# Side-chain swaps in a minibinder against a Thermoprotei DUF2118 protein

The binder covers a surface of the DUF2118 domain-containing protein from Thermoprotei that runs from an N-terminal helix across neighboring strands and loops. It is an 83-residue helical minibinder and meets this surface with its first and third helices. All structures and binding outcomes here are computer predictions, not measurements.

Target sequence: MGLTAKVREYLKDITNYYKGTTCYLVSTTSVETTLTVGNINSFEKVECIDIKNFISGGLLEKELVVCNERISKCILVLNGAKVDVVEVRGYEVLLHVDEALSVREGDVLAYIVTSKGELRKFKSVRSGYVILIEEVIDKPQGYMIYLADGEYVREVK

Starting binder: HEETEEERRERNREEFRSQVRFQIKQVALAFLESGDLNILRDFLKRLRELEESADLTEDQREVVGSLIERFQEFLEEVEEELQ

A model of the two together, with the target as the first chain:
Amino acid sequence: MGLTAKVREYLKDITNYYKGTTCYLVSTTSVETTLTVGNINSFEKVECIDIKNFISGGLLEKELVVCNERISKCILVLNGAKVDVVEVRGYEVLLHVDEALSVREGDVLAYIVTSKGELRKFKSVRSGYVILIEEVIDKPQGYMIYLADGEYVREVK
Amino acid sequence: HEETEEERRERNREEFRSQVRFQIKQVALAFLESGDLNILRDFLKRLRELEESADLTEDQREVVGSLIERFQEFLEEVEEELQ
């Protein structure tokens, strides 16, 4: 077994299936005008995959909070944010990013491992915040990574 | 249904475990890209320092200890492959 295969096997062992991202819809009729860590739980929870239903013409039509427990980070995504969708597919795709992380142009989003064990980098062509990662089951499998324009994103404390 | 004390304790354990696993994932990917064993060795040292930290609860310390054991096994397998 080659070195790359050992690393991949270990990654599968340690990354199994913990759901650490929670998504909220911010109500415009809320009596709270300041978003804090203490009041995020009062907003309506939505399934994070449903965020894509709030995107029309590449623009987010709802105000959202995305909280990623794996990195202890929440972001507020304002209504009107431009959202670009980046698709990465291959024989095996190893994500380098996670929800609520910012990326810059040139940052590695994922590694693609070919059937012959070659490692290729998949880099971002733009800057933004990851607001959703959708697993794509169709062959070849991979991910759709949703990047929101950083001008419309606020980190929540 | 309100969350019981045991359910809350288990949720906190799993949340903390996922946080450490995320760090391990990033380290393993950095190693995969570079081939530099010192990335893994340095991170094992950091995990041991975390395990000794006064800031951890007893549950968190147990989680770190289990992850150290598994990470050390992984490092040993990698070292054997390179010999």

Each round makes one or two swaps in the parent, the best design so far, and is judged against it.

## Helix 1 along the target's strands and loops

Round 1 evaluates A28P with L29F, and the variant is predicted to bind far more weakly than the starting design. Originally, both binder residues touch target Leu11, and Leu29 also meets Leu94, His96 and Tyr111. The variant has no reliable docked structure. Proline may disrupt the helix and phenylalanine may crowd the site, but their effects cannot be separated.

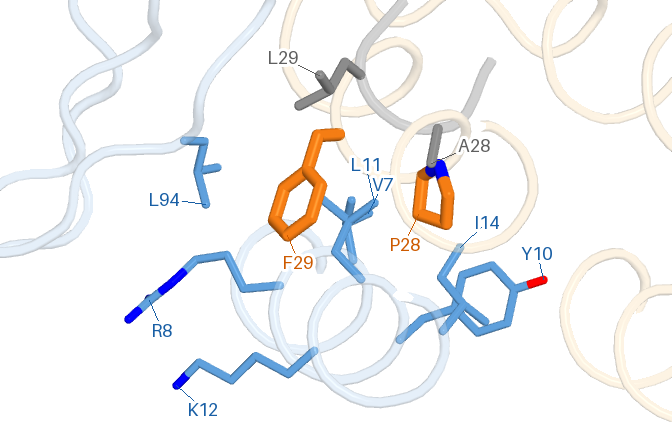
A28P and L29F, laid onto the parent's pose near target Val7, Leu11 and Leu94, with old side chains gray, new ones orange and target residues blue. Here and below, any dashes link polar atoms that lie close in one sampled model; the text counts only contacts that most of the models share.

In round 2, F22W is estimated to boost binding. Binder Phe22 lies against target Arg70, Ile71 and Asp98; tryptophan keeps the latter two and trades Arg70 for Val97 and Leu101. The larger ring probably covers this hydrophobic patch better, outweighing a lost hydrogen bond from binder Gln26 to the backbone of target His96. This variant becomes the parent.

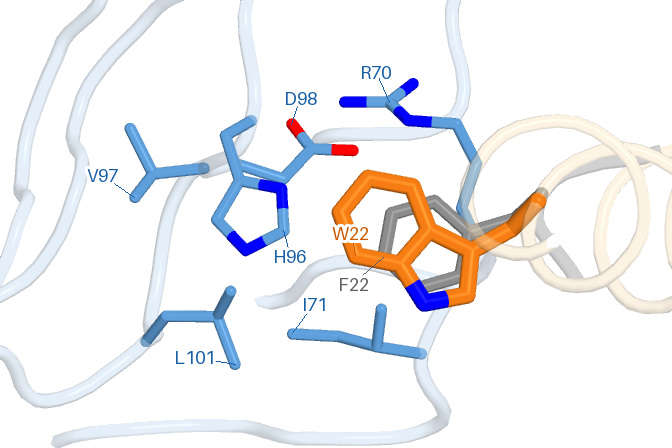
F22W beside target Ile71, Val97, Asp98 and Leu101.

Round 3 tries E15H with Q19Y, and predicted binding drops sharply. Binder His15 replaces a like-charge pairing with a hydrogen bond to target Glu69. Binder Gln19, however, hydrogen-bonds to target Ser72 and the Glu69 backbone, whereas tyrosine only grazes target Arg70. Losing those bonds is the likelier cost, although neither swap is tested alone.

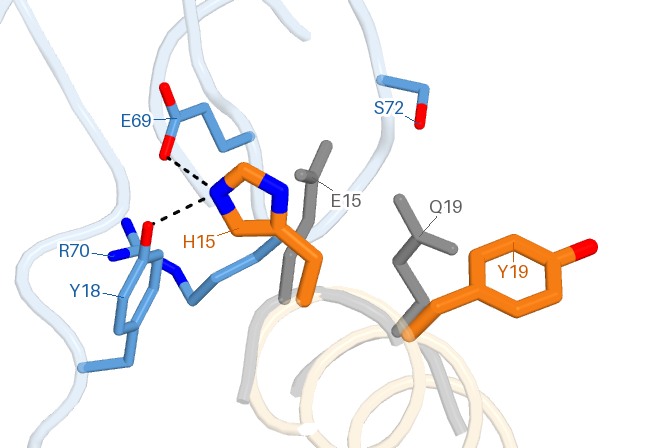
E15H and Q19Y with target Tyr18, Glu69, Arg70 and Ser72.

The Q26N variant of round 4 is expected to bind much less tightly. The parent's Gln26 still makes a hydrogen bond to target His96, but asparagine, one carbon shorter, scarcely reaches it. Binder Glu14 and Glu15 also lose their target contacts, suggesting that the effect spreads along the helix.

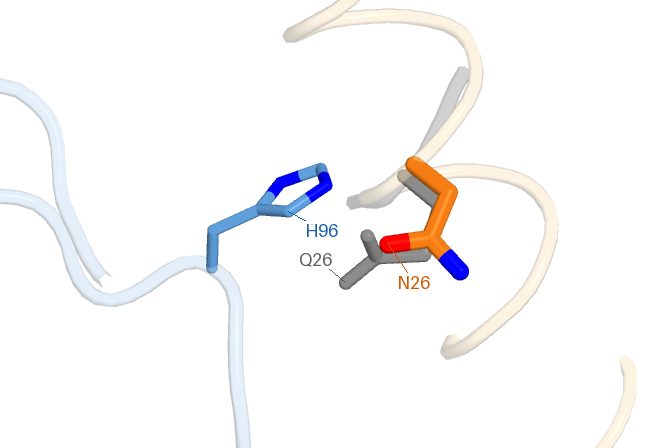
Q26N next to target His96.

Round 5 evaluates E14Y, which is predicted to bind more weakly. Binder Glu14 rests against target Tyr18, while the new tyrosine leans on target Lys19 instead. The ring apparently finds a less useful partner on this loop.

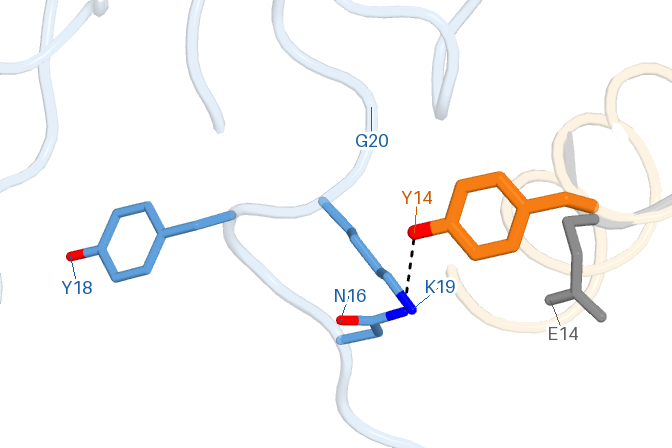
E14Y near target Asn16, Tyr18 and Lys19.

## Contacts on and around the target's N-terminal helix

In round 6, R21K with L32E is estimated to diminish binding greatly, and no dependable pose emerges. In the parent, binder Arg21 touches target Ile14, and Leu32 nestles among target Thr4, Val7 and Leu119. Lysine preserves the charge at 21, so placing a carboxylate in the largely nonpolar site at 32 is the more plausible cause.

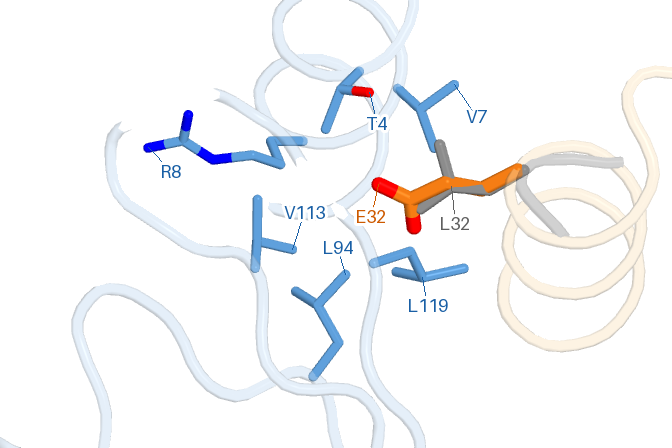
L32E, laid onto the parent's pose, among target Thr4, Val7 and Leu119.

Round 7 tries E15I with I24T, and modelled binding rises. Binder Ile15 removes the negative charge beside target Glu69 and lies against both Glu69 and Tyr18. The smaller Thr24 keeps isoleucine's contacts with target Tyr10 and Ile14, and the backbone of binder Ser18 gains a hydrogen bond to target Asn16. Relief of charge repulsion is a reasonable explanation, but the credit belongs to the pair, and both swaps are carried forward.

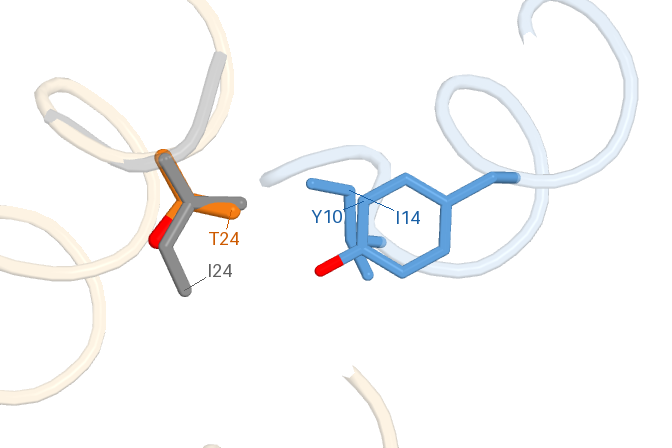
I24T against target Tyr10 and Ile14.

Round 8 combines A54G and R70S, and one would expect weaker binding than the parent's. Binder position 54 sits in a loop and makes no steady target contact with either residue. Binder Arg70, on helix 3, lies along target Tyr10 and forms a salt bridge with Asp13. Serine loses the bridge and hardly meets the ring, which probably explains the decline.

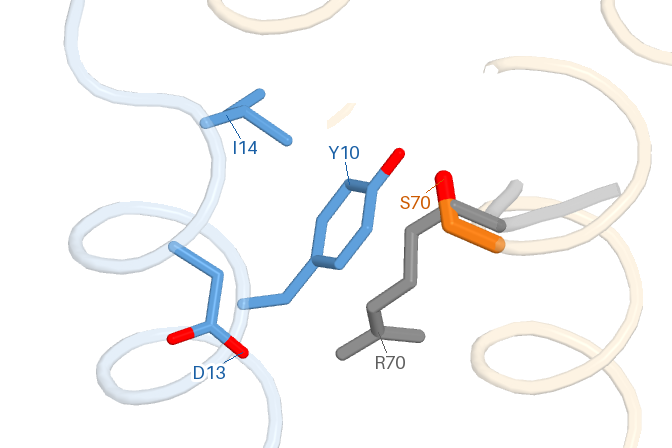
R70S with target Tyr10, Asp13 and Ile14.

Round 9 evaluates L32A with R70K, a variant predicted to bind far more weakly. Binder Ala32 gives up target Thr4 and Val7 and only brushes Leu119. Lys70 stays positive, yet forms no salt bridge with target Asp13 and has little contact with Tyr10. Binder Trp22 gains a hydrogen bond to target Asp98 but loses Val97, and Gln19 loses its bond to target Ser72. Either swap could contribute to the loss.

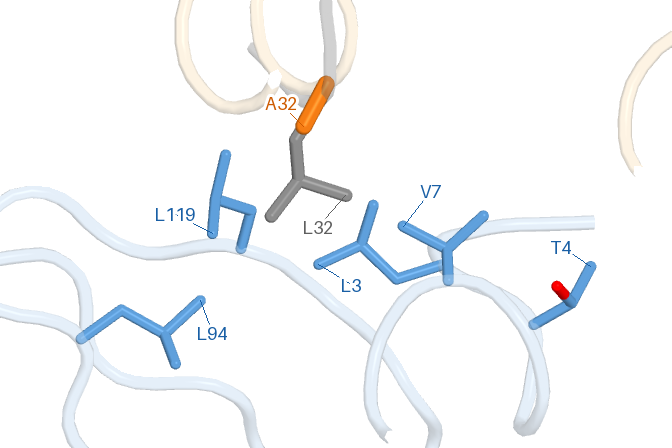
L32A near target Thr4, Val7 and Leu119.

In round 10, E14Y with R70M is estimated to diminish binding substantially. Binder Tyr14 keeps only a marginal contact with target Tyr18. Met70 is long but uncharged, so it cannot bridge to target Asp13, and it just skims Tyr10 and Ile14. E14Y was already unfavorable in an earlier parent, and the missing salt bridge probably adds to that cost.

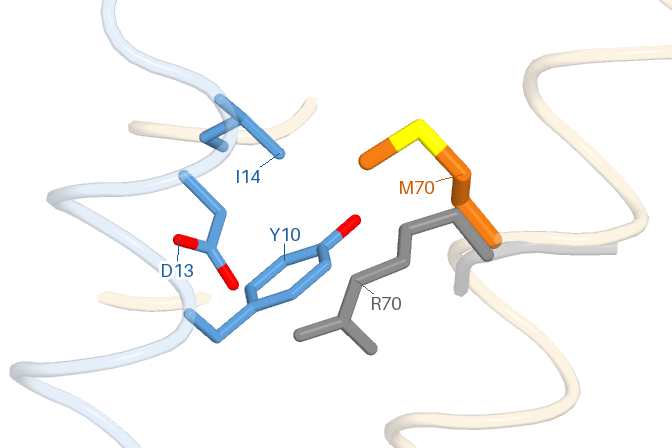
R70M beside target Tyr10, Asp13 and Ile14.

Round 11 tries S18H with L32V, and predicted binding falls steeply. Binder His18 retains serine's contacts with target Tyr18 and Arg70 but not its backbone hydrogen bond to Asn16. Val32 keeps target Leu119 while exchanging Thr4 and Val7 for Leu3. Binder Lys25 also moves from target Leu11 to Thr15, which suggests that the pair seats helix 1 differently.

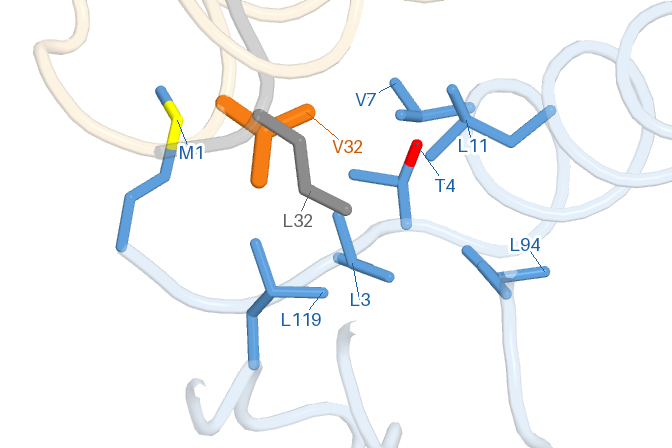
L32V among target Leu3, Thr4, Val7 and Leu119.

The R21E variant of round 12 is expected to bind less tightly. Binder Arg21 rests on target Ile14, whereas glutamate turns to Asn16 and hydrogen-bonds there. Meanwhile, binder Ser18 loses its own bond to Asn16, and binder Arg70 comes off target Tyr10. The new bond apparently does not repay the packing lost on the target's helix.

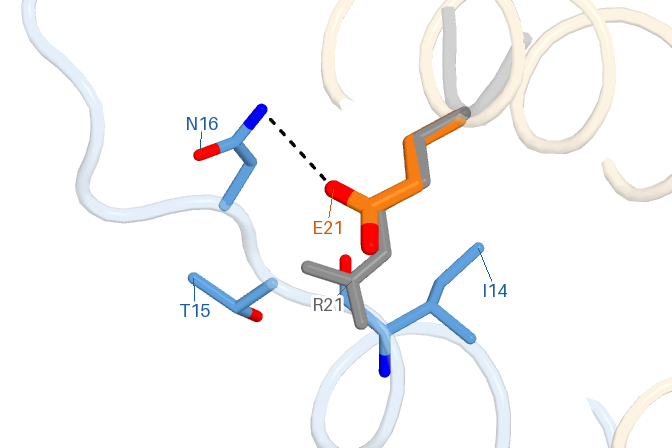
R21E near target Ile14, Thr15 and Asn16.

Round 13 evaluates R70Q, and the prediction is weaker binding. Binder Gln70 makes no salt bridge with target Asp13 and only grazes Tyr10, and the bond from binder Ser18 to target Asn16 disappears. This single swap supports the inference that arginine's reach and flat, charged tip suit the site, where they can engage an acid and an aromatic ring together.

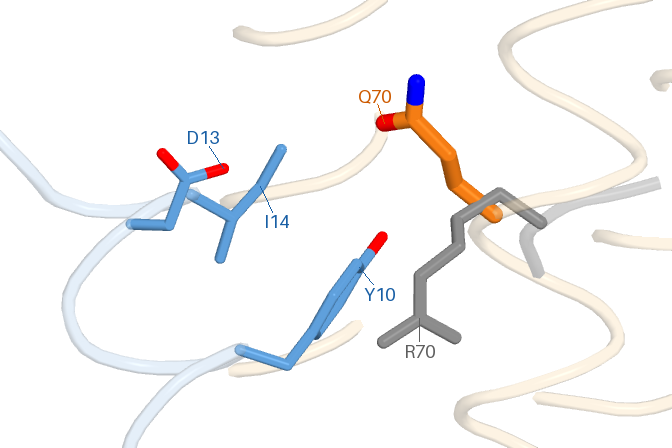
R70Q with target Tyr10, Asp13 and Ile14.

## Both binder helices, from target Tyr10 across to His96

In round 14, Q26M with R70A is estimated to diminish binding severely, leaving no trustworthy pose. The swaps remove the binder side chains that hydrogen-bond to target His96 and engage Tyr10 and Asp13. Earlier rounds make the loss of arginine a likely contributor, while methionine's effect cannot be read from this pair.

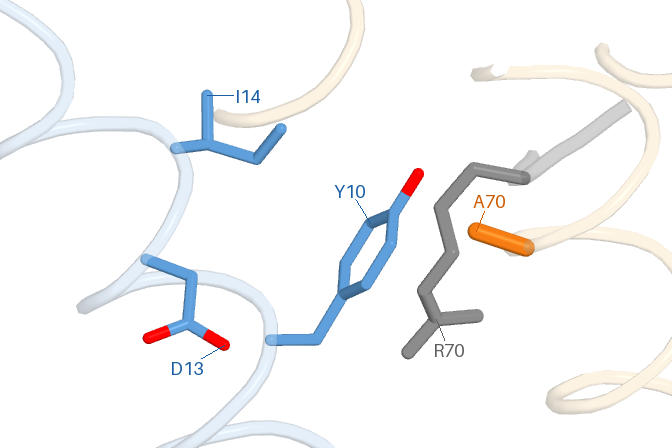
R70A near target Tyr10, Asp13 and Ile14.

Round 15 tries Q26M with L67F, and modelled binding rises. Binder Met26 replaces glutamine's hydrogen bond with packing against target His96, suggesting that reach matters more here than polarity. On helix 3, Leu67 has no steady target contact, but phenylalanine extends to target Ile14. Binder Arg21 gains a hydrogen bond to the Ile14 backbone and a contact with target Thr15, while Ser18 loses its bond to target Asn16. Added nonpolar contact may explain the gain, though neither swap is isolated. Both enter the parent.

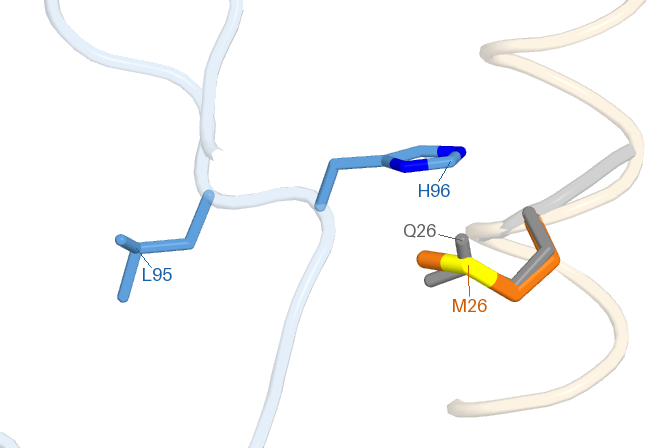
Q26M beside target Leu95 and His96.

With K25E and F74E in round 16, one would expect far weaker binding, and the complex cannot be placed with confidence. In the parent, binder Lys25 lies along target Leu11 and donates a hydrogen bond to the Leu95 backbone, while Phe74 covers target Val7 and Tyr10. Glutamate cannot donate that bond and is a poor partner for nonpolar surface, so both swaps are plausible causes.

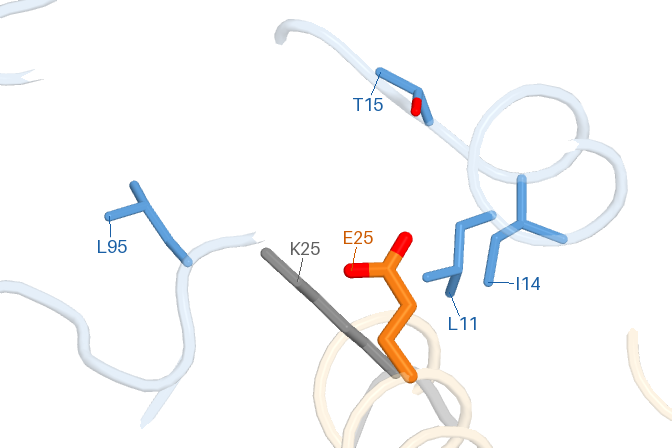
K25E, laid onto the parent's pose, near target Leu11 and Leu95.

Round 17 evaluates L29Y, which is predicted to bind much more weakly. Binder Tyr29 keeps leucine's contacts with target Leu94, His96 and Tyr111, and adds Leu11 and a hydrogen bond to the Leu95 backbone. Elsewhere, binder Arg21 loses target Thr15. These contacts do not explain so large a drop; crowding by the ring is one possibility, consistent with the phenylalanine variant in round 1.

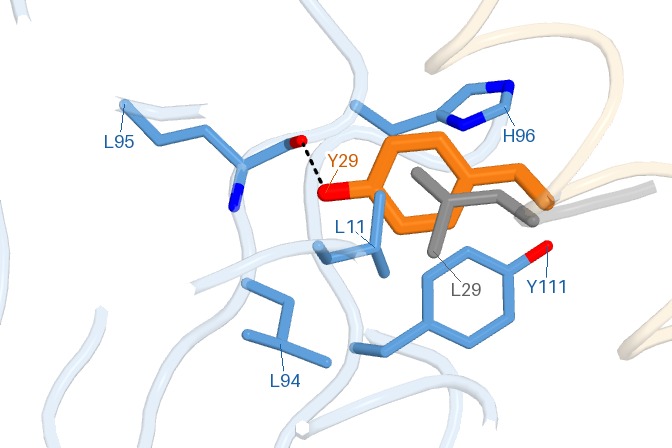
L29Y among target Leu11, Leu94, Leu95, His96 and Tyr111.

In round 18, W22L with F71G is estimated to cut binding heavily, and no reliable pose is found. The parent's Trp22 spans target Ile71, Val97, Asp98 and Leu101, and its Phe71 touches target Tyr10. Leucine offers less surface, while glycine removes a side chain and may destabilize helix 3. Their shares of the loss are unknown.

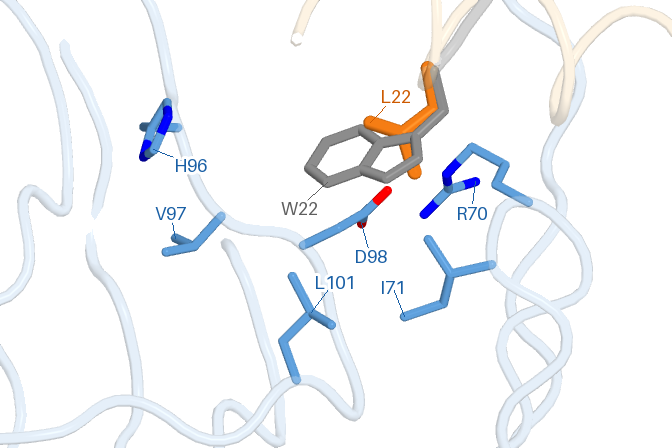
W22L, laid onto the parent's pose, near target Ile71, Val97, Asp98 and Leu101.

Round 19 tries L32V alone, and predicted binding drops. Binder Val32 keeps target Val7 and Leu119 but no longer reaches Thr4. Nearby binder residues Leu29, Phe31 and Glu33 lose their packing against target His96, Leu3 and Tyr111, respectively. The shorter, branched side chain probably fills the site less well than leucine, in line with the alanine and valine variants tried earlier.

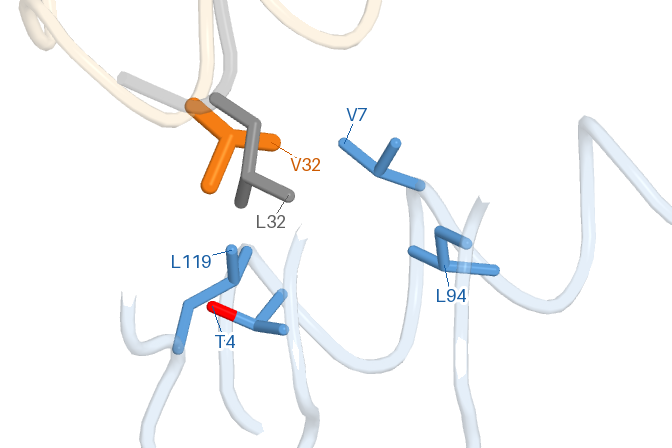
L32V with target Thr4, Val7, Leu94 and Leu119.

## The assembled interface

The best design is the round 15 variant, carrying E15I, F22W, I24T, Q26M and L67F. It is predicted to bind far more strongly than the starting design, with a confidently modelled interface.

Final binder: HEETEEERRERNREIFRSQVRWQTKMVALAFLESGDLNILRDFLKRLRELEESADLTEDQREVVGSFIERFQEFLEEVEEELQ

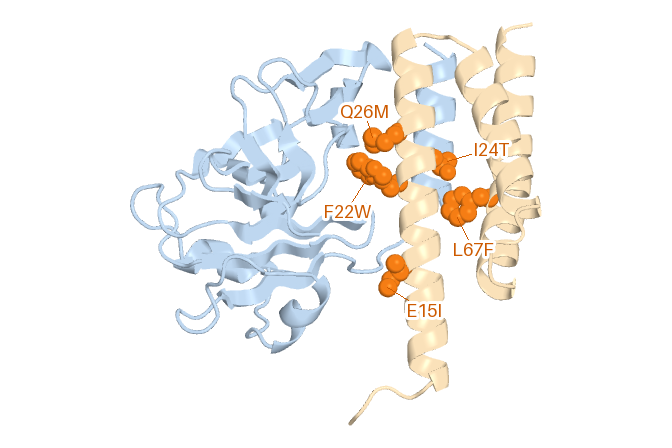
The final complex, with the target pale blue, the binder pale orange and side chains that differ from the start shown as orange spheres.

## What the target wants from a binder

The predictions favor hydrophobic side chains matched in size to their sites. Binder position 22 prefers tryptophan over the target patch around Ile71, Val97 and Leu101. Leucine suits position 29, against target Leu94, His96 and Tyr111, and position 32, against Thr4, Val7 and Leu119. Phenylalanines at binder positions 31, 71 and 74 cover the target's N-terminal helix. Two further changes are favored as pairs: Ile15 with Thr24, which removes an acid beside target Glu69, and Met26 with Phe67, which pack against target His96 and Ile14.

Among polar residues, the predictions favor binder Arg70 across target Tyr10 and Asp13, and Arg21 beside target Ile14. Binder Gln19 and Lys25 appear worth keeping for their bonds to the target backbone, although each was changed only alongside another swap. Binder Glu33 forms a salt bridge with target Lys121 but was never varied.

The predictions disfavor aromatic rings at binder position 29, shorter side chains at 32, asparagine at 26, tyrosine at 14, glutamate at 21 and every tested replacement for Arg70. Paired swaps also argue against acids on nonpolar surface and against proline or glycine within the contacting helices. An extra hydrogen bond is not enough in itself, since several variants gain one and are still predicted to bind more weakly.